Designing a minibinder for a Chitinophaga thioredoxin

A tryptophan sits in a loop on our target, offering both a broad aromatic face and a hydrogen bond. The target is a thiol-disulfide isomerase or thioredoxin from Chitinophaga, and our binder is a helical protein of 63 residues. The binding verdicts you will hear come from scoring predicted structures, so neither the structures nor the outcomes are measured.

Here is the target: MKKILLTGVVIIALAQILSAQKLYSFLDNGEPVNKYPAVTWLKESGITKFEQDKIYVIELWATWCKPCIKSMPHMSELATKFKGKITFISQGVWESDTAKVRQFITDHAAFFTNSMVAFDGGKDKADFDRNWLKPSGTIGIPRTFLIRNNKIAWITDPFVLTDEHLQMLVEGKLTAETAKAIVQKNKQ

And here is the starting binder: MTLDEAFEELYEAAKKLAKEPGVRVPGVEDEEALLKIKDDPNPLYQRFYTAVINFRAARRAAQ

Modelled complex:
Amino acid sequence: MKKILLTGVVIIALAQILSAQKLYSFLDNGEPVNKYPAVTWLKESGITKFEQDKIYVIELWATWCKPCIKSMPHMSELATKFKGKITFISQGVWESDTAKVRQFITDHAAFFTNSMVAFDGGKDKADFDRNWLKPSGTIGIPRTFLIRNNKIAWITDPFVLTDEHLQMLVEGKLTAETAKAIVQKNKQ
Amino acid sequence: MTLDEAFEELYEAAKKLAKEPGVRVPGVEDEEALLKIKDDPNPLYQRFYTAVINFRAARRAAQ
């Protein structure tokens, strides 16, 4: 390599190193995922990492989020339909009252029958914020993350997500582009 | 303002706005939704709008 080209590569590499610690957009469509942030699991033993051969749907919600609650019947139906094929995780976020979260889950147990349930009340109360919400650029809920092969396949919301999307996820055919195609087709 | 500082304010502004009844927080690039809140007198909308503008400016400066 010529001296000038090597100098340019070093400058580019240093800029890439400096930008590697961005607090947002590390978790976007196609990005790898590995560790599940430290959270409080409410029904069963949780997970600490994603497994390569498993498919996940993570739904972000809060007890005060009326659109989240409105979407719970739909998300529960999807969890039932894909039981045994997709691991659904109902992830509570932006909560300050642990007792209120636990009571909500008790009062609405039918919505959580076929999902794992967690909320951000772990030892590091900012761990999900720091390691998921901020890196994914999440500034609103509800928000839905579809994961296959330790990668984010699609980030969406429960008002857009359909069983057709999840069937394509199971078949390994779901991308942001194929997901948009289904959205456009269903509007017709 | 650094990109990290601008994003932290955007995140906190969005988090507070999201708790308002019936609100969906606009995306950072959703110009139509941002125009609708630009002149809204609600201080939570104004904080969020300012945070979006500052974040986009900081992102451009970091490029």

That tryptophan is the target's Trp94. The binder's first helix runs past it, reaching from the target's Leu23 and Tyr24 to its Trp64. Each design is compared with the template, the best binder so far.

We begin with F7E, K15R, F55T and R59I, and the model finds binding far less likely. No reliable pose emerges. In the template, Phe7 of the first helix and Phe55 of the third both rest against the target's Tyr24. Trading both rings for polar groups probably weakens that hydrophobic patch.

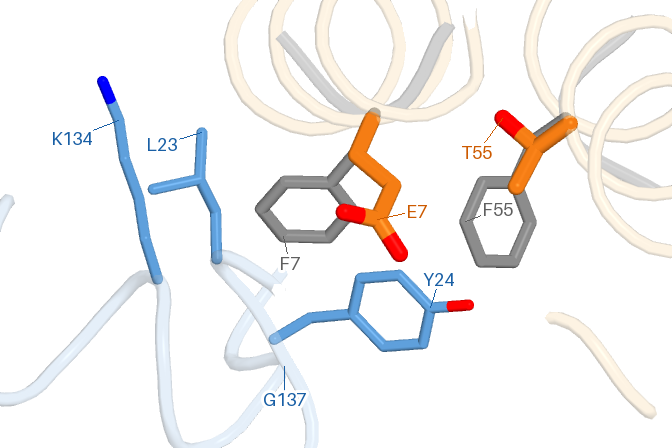
F7E and F55T near the target's Tyr24 and Lys134, with old side chains gray, new ones orange and target residues blue. Throughout, dashed lines are the polar contacts of just the one model drawn; the description keeps to bonds found in a majority of the models.

K15R with K19R leaves the predicted chance of binding about the same. Binder position 15 still lies against the target's Trp94 but loses its salt bridge to Asp129. Position 19 keeps Trp64 and adds a hydrogen bond to the Trp94 backbone. Loss and gain may cancel, and the template stays.

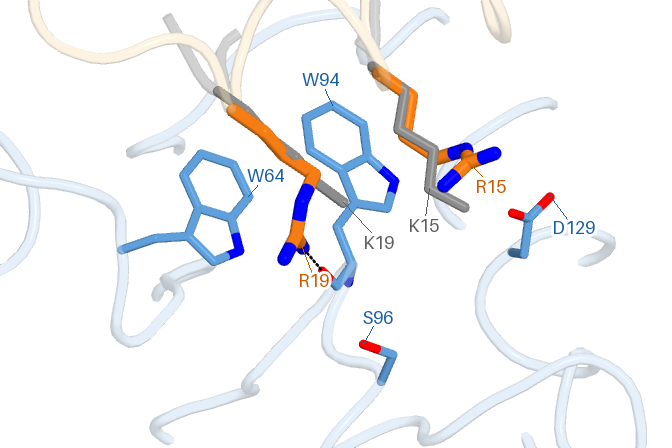
K19R and K15R with the target's Trp64, Trp94 and Asp129.

Next come D4E, E8Q, L10Y and Y11L, a design less likely to bind, by the model. Its placement is uncertain. The template's Tyr11 hydrogen-bonds to the target's Trp94 and Asp129, which leucine's side chain cannot do. Glutamine also lacks the charge that pairs binder Glu8 with target Lys134. Either loss could matter.

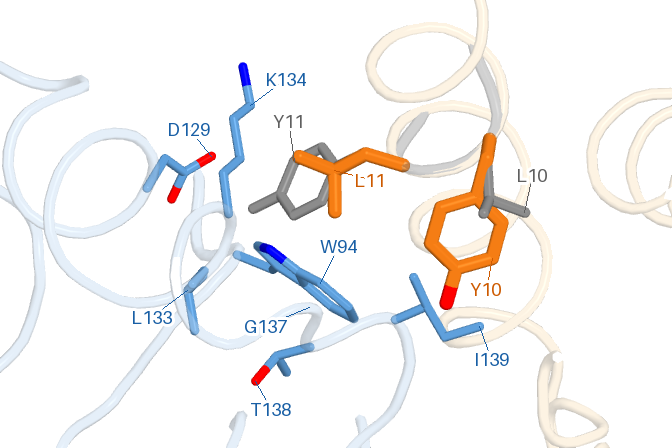
Y11L and L10Y near the target's Trp94, Asp129 and Ile139.

With A18Q, K19R, R24Q and V25I, the model rates binding more likely. The binder's Ala18 lay against the target's Trp64 and Trp94. Glutamine gives up Trp94 but reaches Gly140 and Ile141, hydrogen-bonding to the Ile141 backbone. Binder Arg19 again bonds to the Trp94 backbone. In the binder's loop, Gln24 has no lasting contact, while Ile25 presses on the target's Ile139, which valine only grazed. Longer reach plausibly helps, and all four replacements enter the template.

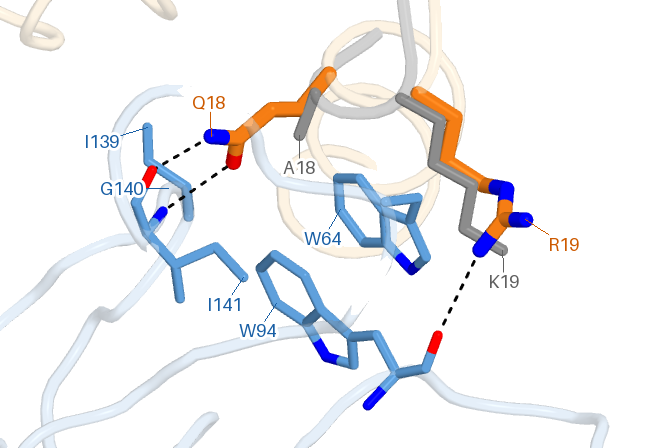
A18Q and K19R with the target's Trp64, Trp94 and Ile141.

K16E, I25V, I37K and P41D make a design less likely to bind in the model. The pose shifts, and binder Val25 again only brushes the target's Ile139. The other three positions have no persistent contact before or after, so the shorter side chain is a reasonable suspect.

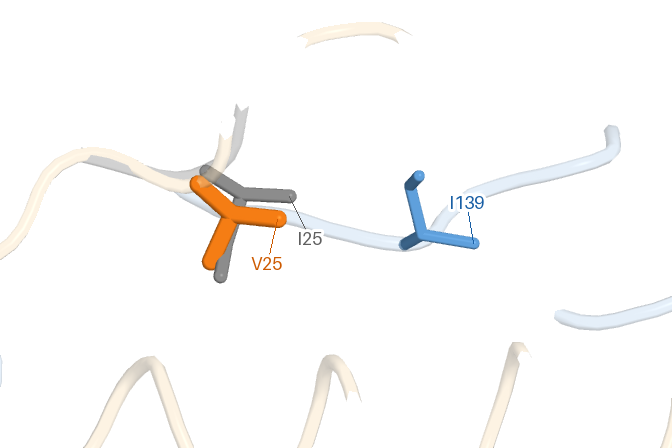
I25V beside the target's Ile139.

Now take D4E, E8F, E12S and R19Y: binding becomes far less likely, by the model. There is no dependable pose. Binder Glu8's salt bridge to the target's Lys134 cannot survive as phenylalanine, and tyrosine may be too rigid to follow binder Arg19 along Trp64 to the Trp94 backbone.

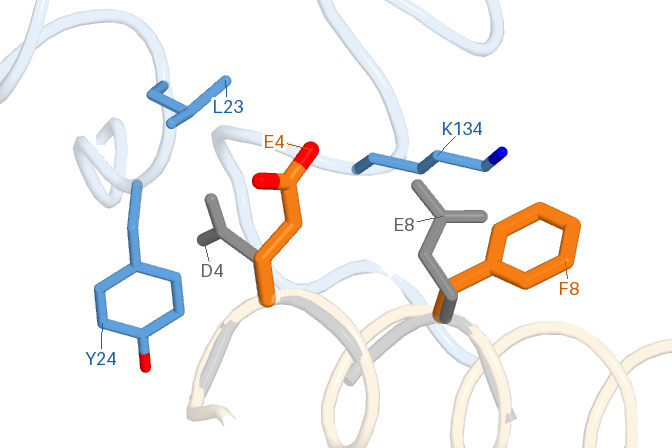
D4E and E8F near the target's Leu23, Tyr24 and Lys134.

K15R and P21E give a design the model considers more likely to bind. Binder Arg15 stays on the target's Trp94 without lysine's salt bridge to Asp129, and position 21 has no regular contact either way. The contacts don't explain the gain, though removing a proline may ease the first helix's end. Both replacements join the template.

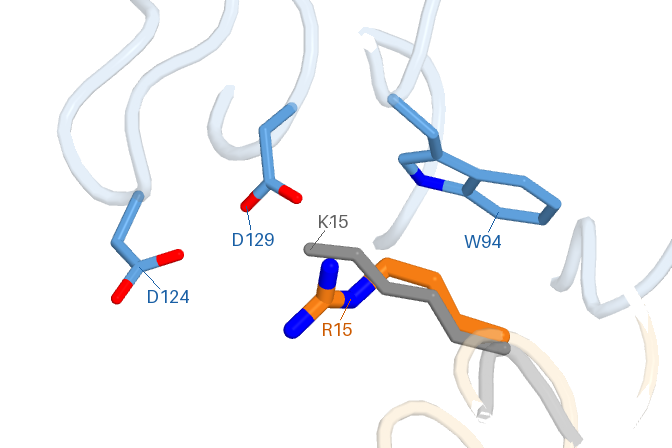
K15R with the target's Trp94, Asp124 and Asp129.

For F7M with Q18H, the predicted likelihood of binding falls sharply. The model cannot place this binder with confidence. The template's Phe7 lies against the target's Lys134, Gly137 and Ile139, where flexible methionine may fit less snugly. Histidine may also miss binder Gln18's bond to the target's Ile141 backbone.

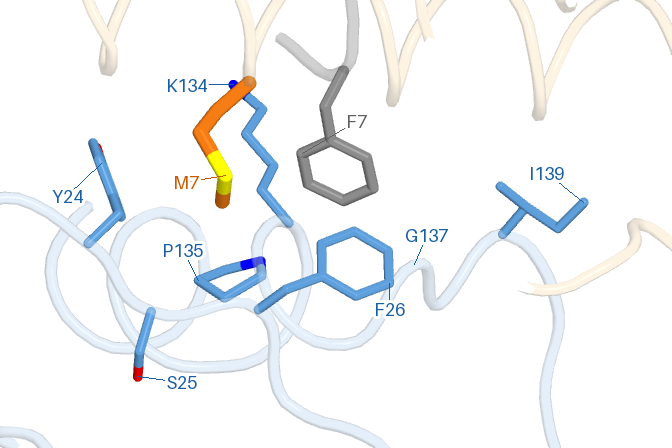
F7M near the target's Tyr24, Lys134, Gly137 and Ile139.

D4F and Y11E yield a design far less likely to bind, the model says. No trustworthy pose appears. The template's Asp4 touches the target's Leu23, where a ring might crowd. More suggestively, glutamate removes binder Tyr11's ring and would put a negative charge near the target's Asp129.

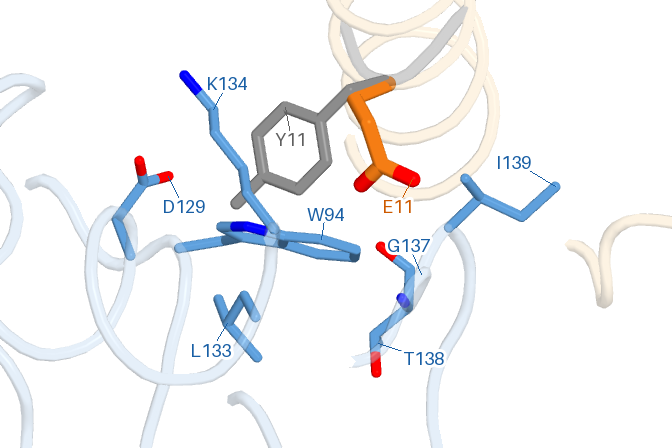
Y11E near the target's Trp94, Asp129 and Leu133.

After A14S, Q18N, R19K and A57K, binding is about as likely as before in the model. Binder Ser14 keeps alanine's contact with the target's Ile139, and Asn18 preserves the bond to the Ile141 backbone. Binder Lys19 retains Trp64 but drops arginine's bonds to Trp94 and Ser96, while Lys57 makes no steady contact. Similar chemistry seems tolerated, and we keep the template.

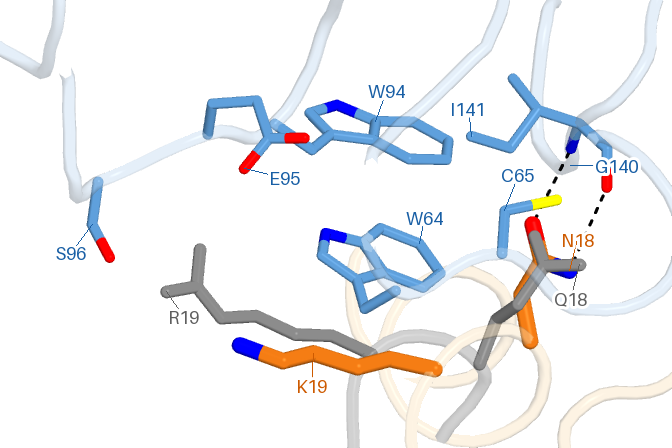
Q18N and R19K with the target's Trp64, Trp94 and Ile141.

A14S, R19N, G22A and F55W lower the modelled chance of binding. Binder Asn19 still touches the target's Trp64 but loses arginine's hydrogen bonds. Lysine lost those too without apparent cost, so length or charge may matter more. Binder Ala22 gains the target's Lys66, but Trp55 loses phenylalanine's hold on Tyr24.

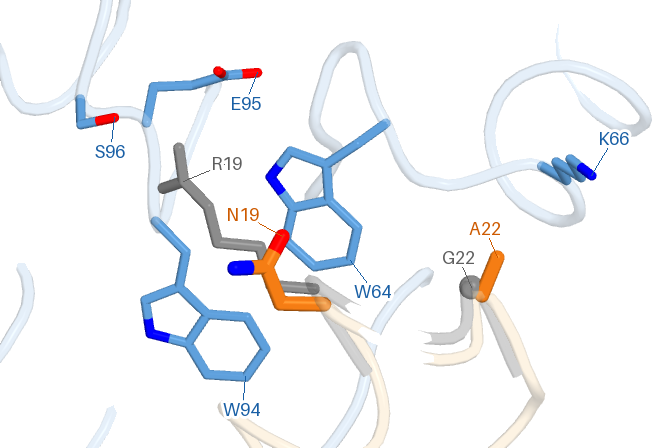
R19N and G22A with the target's Trp64, Lys66 and Trp94.

Consider Y11R with Q18R, which the model judges far less likely to bind. The pose is unreliable. Arginine may not copy binder Tyr11's flat fit against the target's Trp94 and Leu133, and may be too long for binder Gln18's spot between Trp64 and Ile141.

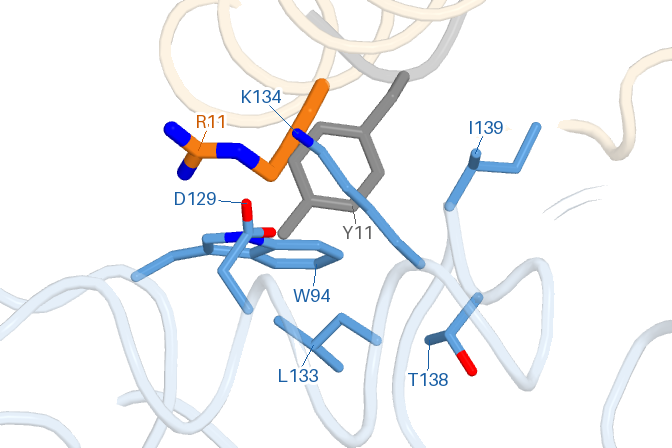
Y11R near the target's Trp94, Asp129 and Leu133.

D4S, F7S, Y11F and I25L bring a large drop in the predicted likelihood of binding. No convincing pose remains. Binder Phe11 keeps a ring but lacks tyrosine's hydroxyl for hydrogen bonding, while Ser7 strips away the ring beside the target's Lys134 and Ile139. With four replacements, we cannot isolate the hydroxyl's worth.

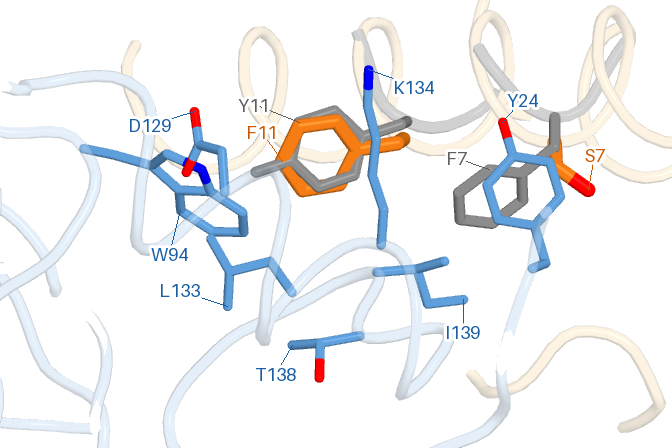
Y11F and F7S near the target's Tyr24, Trp94 and Asp129.

The pair L10I and R19D is far less likely to bind, by the model. Its position on the target is unresolved. The template's Leu10 rests on the target's Ile139, and isoleucine branches differently. Short, negative aspartate seems a poor substitute for binder Arg19 along the target's Trp64.

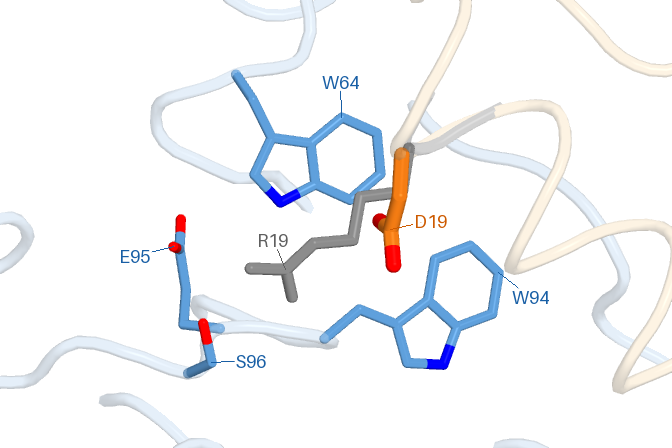
R19D near the target's Trp64, Trp94 and Ser96.

Then R15K and Q18K: the model makes binding far less likely. It offers no firm pose. Lysine served at binder position 15 in earlier templates, so suspicion falls on position 18, where lysine lacks the amide that suits the target's Ile141 backbone.

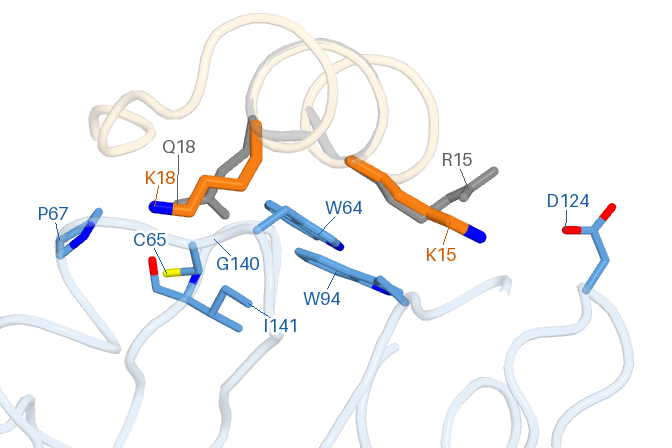
Q18K and R15K near the target's Trp64, Trp94 and Ile141.

With R19L and F55W, the design is less likely to bind, according to the model. Binder Leu19 keeps the target's Trp64 but has neither charge nor side-chain hydrogen bonds. Binder Trp55 only skims the target's Tyr24, so the larger ring seems a poorer fit. Either could be responsible.

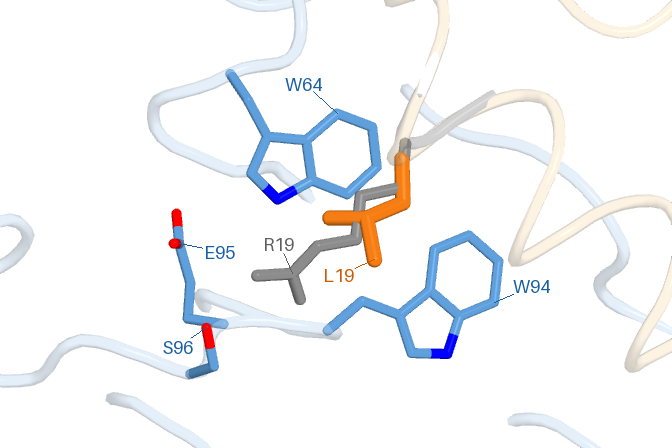
R19L with the target's Trp64, Trp94 and Ser96.

Y11D, R19Y, I25N and P26Q leave binding far less likely in the model. No pose is credible. Binder Asp11 would face the target's like-charged Asp129, Tyr19 gives up arginine's charge, and Asn25 would bring a polar group to the target's hydrophobic Ile139.

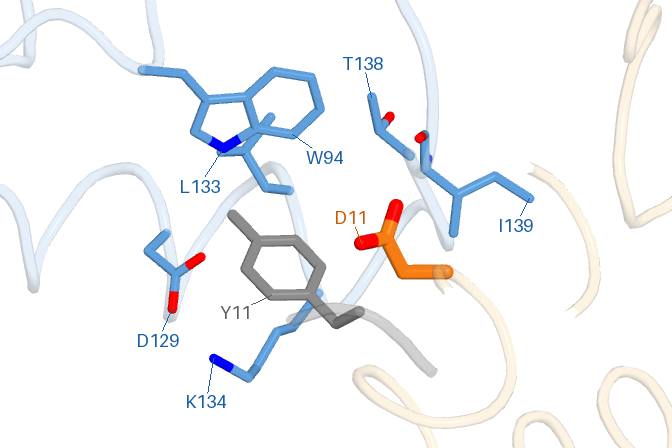
Y11D near the target's Trp94, Asp129 and Leu133.

A33E and P41D produce a design more likely to bind, by the model. Neither position, in the binder's second helix and a loop, holds a contact before or after. Elsewhere, binder Gln24 gains the target's Pro142 and Phe159, and binder Val28 forms a backbone hydrogen bond with Gly137, although binder Arg19 loses its bond to Trp94. The effect is presumably indirect, and both replacements enter the template.

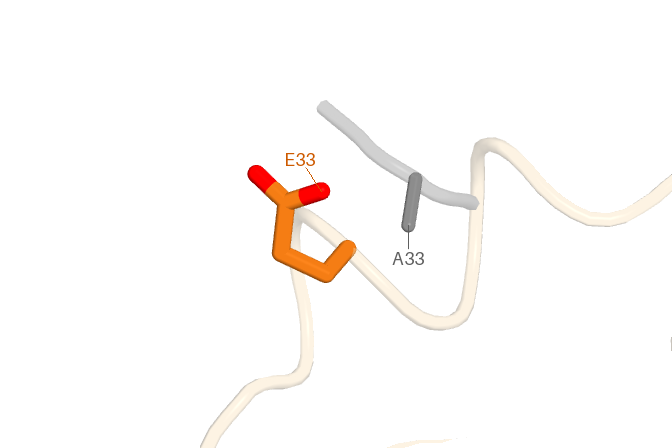
A33E, with no target residue close enough to be drawn.

That template is the best overall, and by the model it is far more likely to bind than the start, with a confidently predicted interface. It carries K15R, A18Q, K19R, P21E, R24Q, V25I, A33E and P41D.

Its sequence is: MTLDEAFEELYEAARKLQREEGVQIPGVEDEEELLKIKDDDNPLYQRFYTAVINFRAARRAAQ

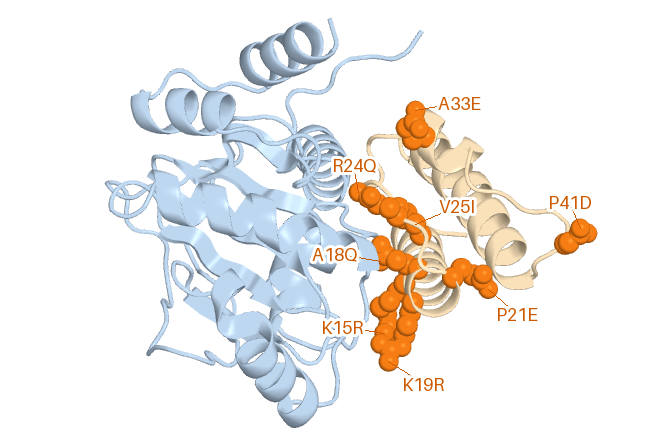
The final complex, target pale blue and binder pale orange, with side chains that differ from the start as orange spheres.

So what does this target want? Remembering that replacements always came in groups, the predictions favor a first helix with Tyr11 bonding to the target's Trp94 and Asp129, Phe7 against Tyr24 and Ile139, and acidic Glu8 opposite Lys134. They favor an amide, glutamine or asparagine, at binder position 18 for the target's Ile141 backbone, and long, positive side chains at 15 and 19 against the two tryptophans.

They also favor surrounding the target's Ile139 with the binder's hydrophobic Leu10, Ile25 and Val28 and a small residue at 14, and keeping binder Phe55 on the target's Tyr24. They disfavor giving up the binder's Phe7 or Tyr11, putting a basic side chain at 18, making 19 short, acidic or hydrophobic, shrinking 25, or enlarging 55.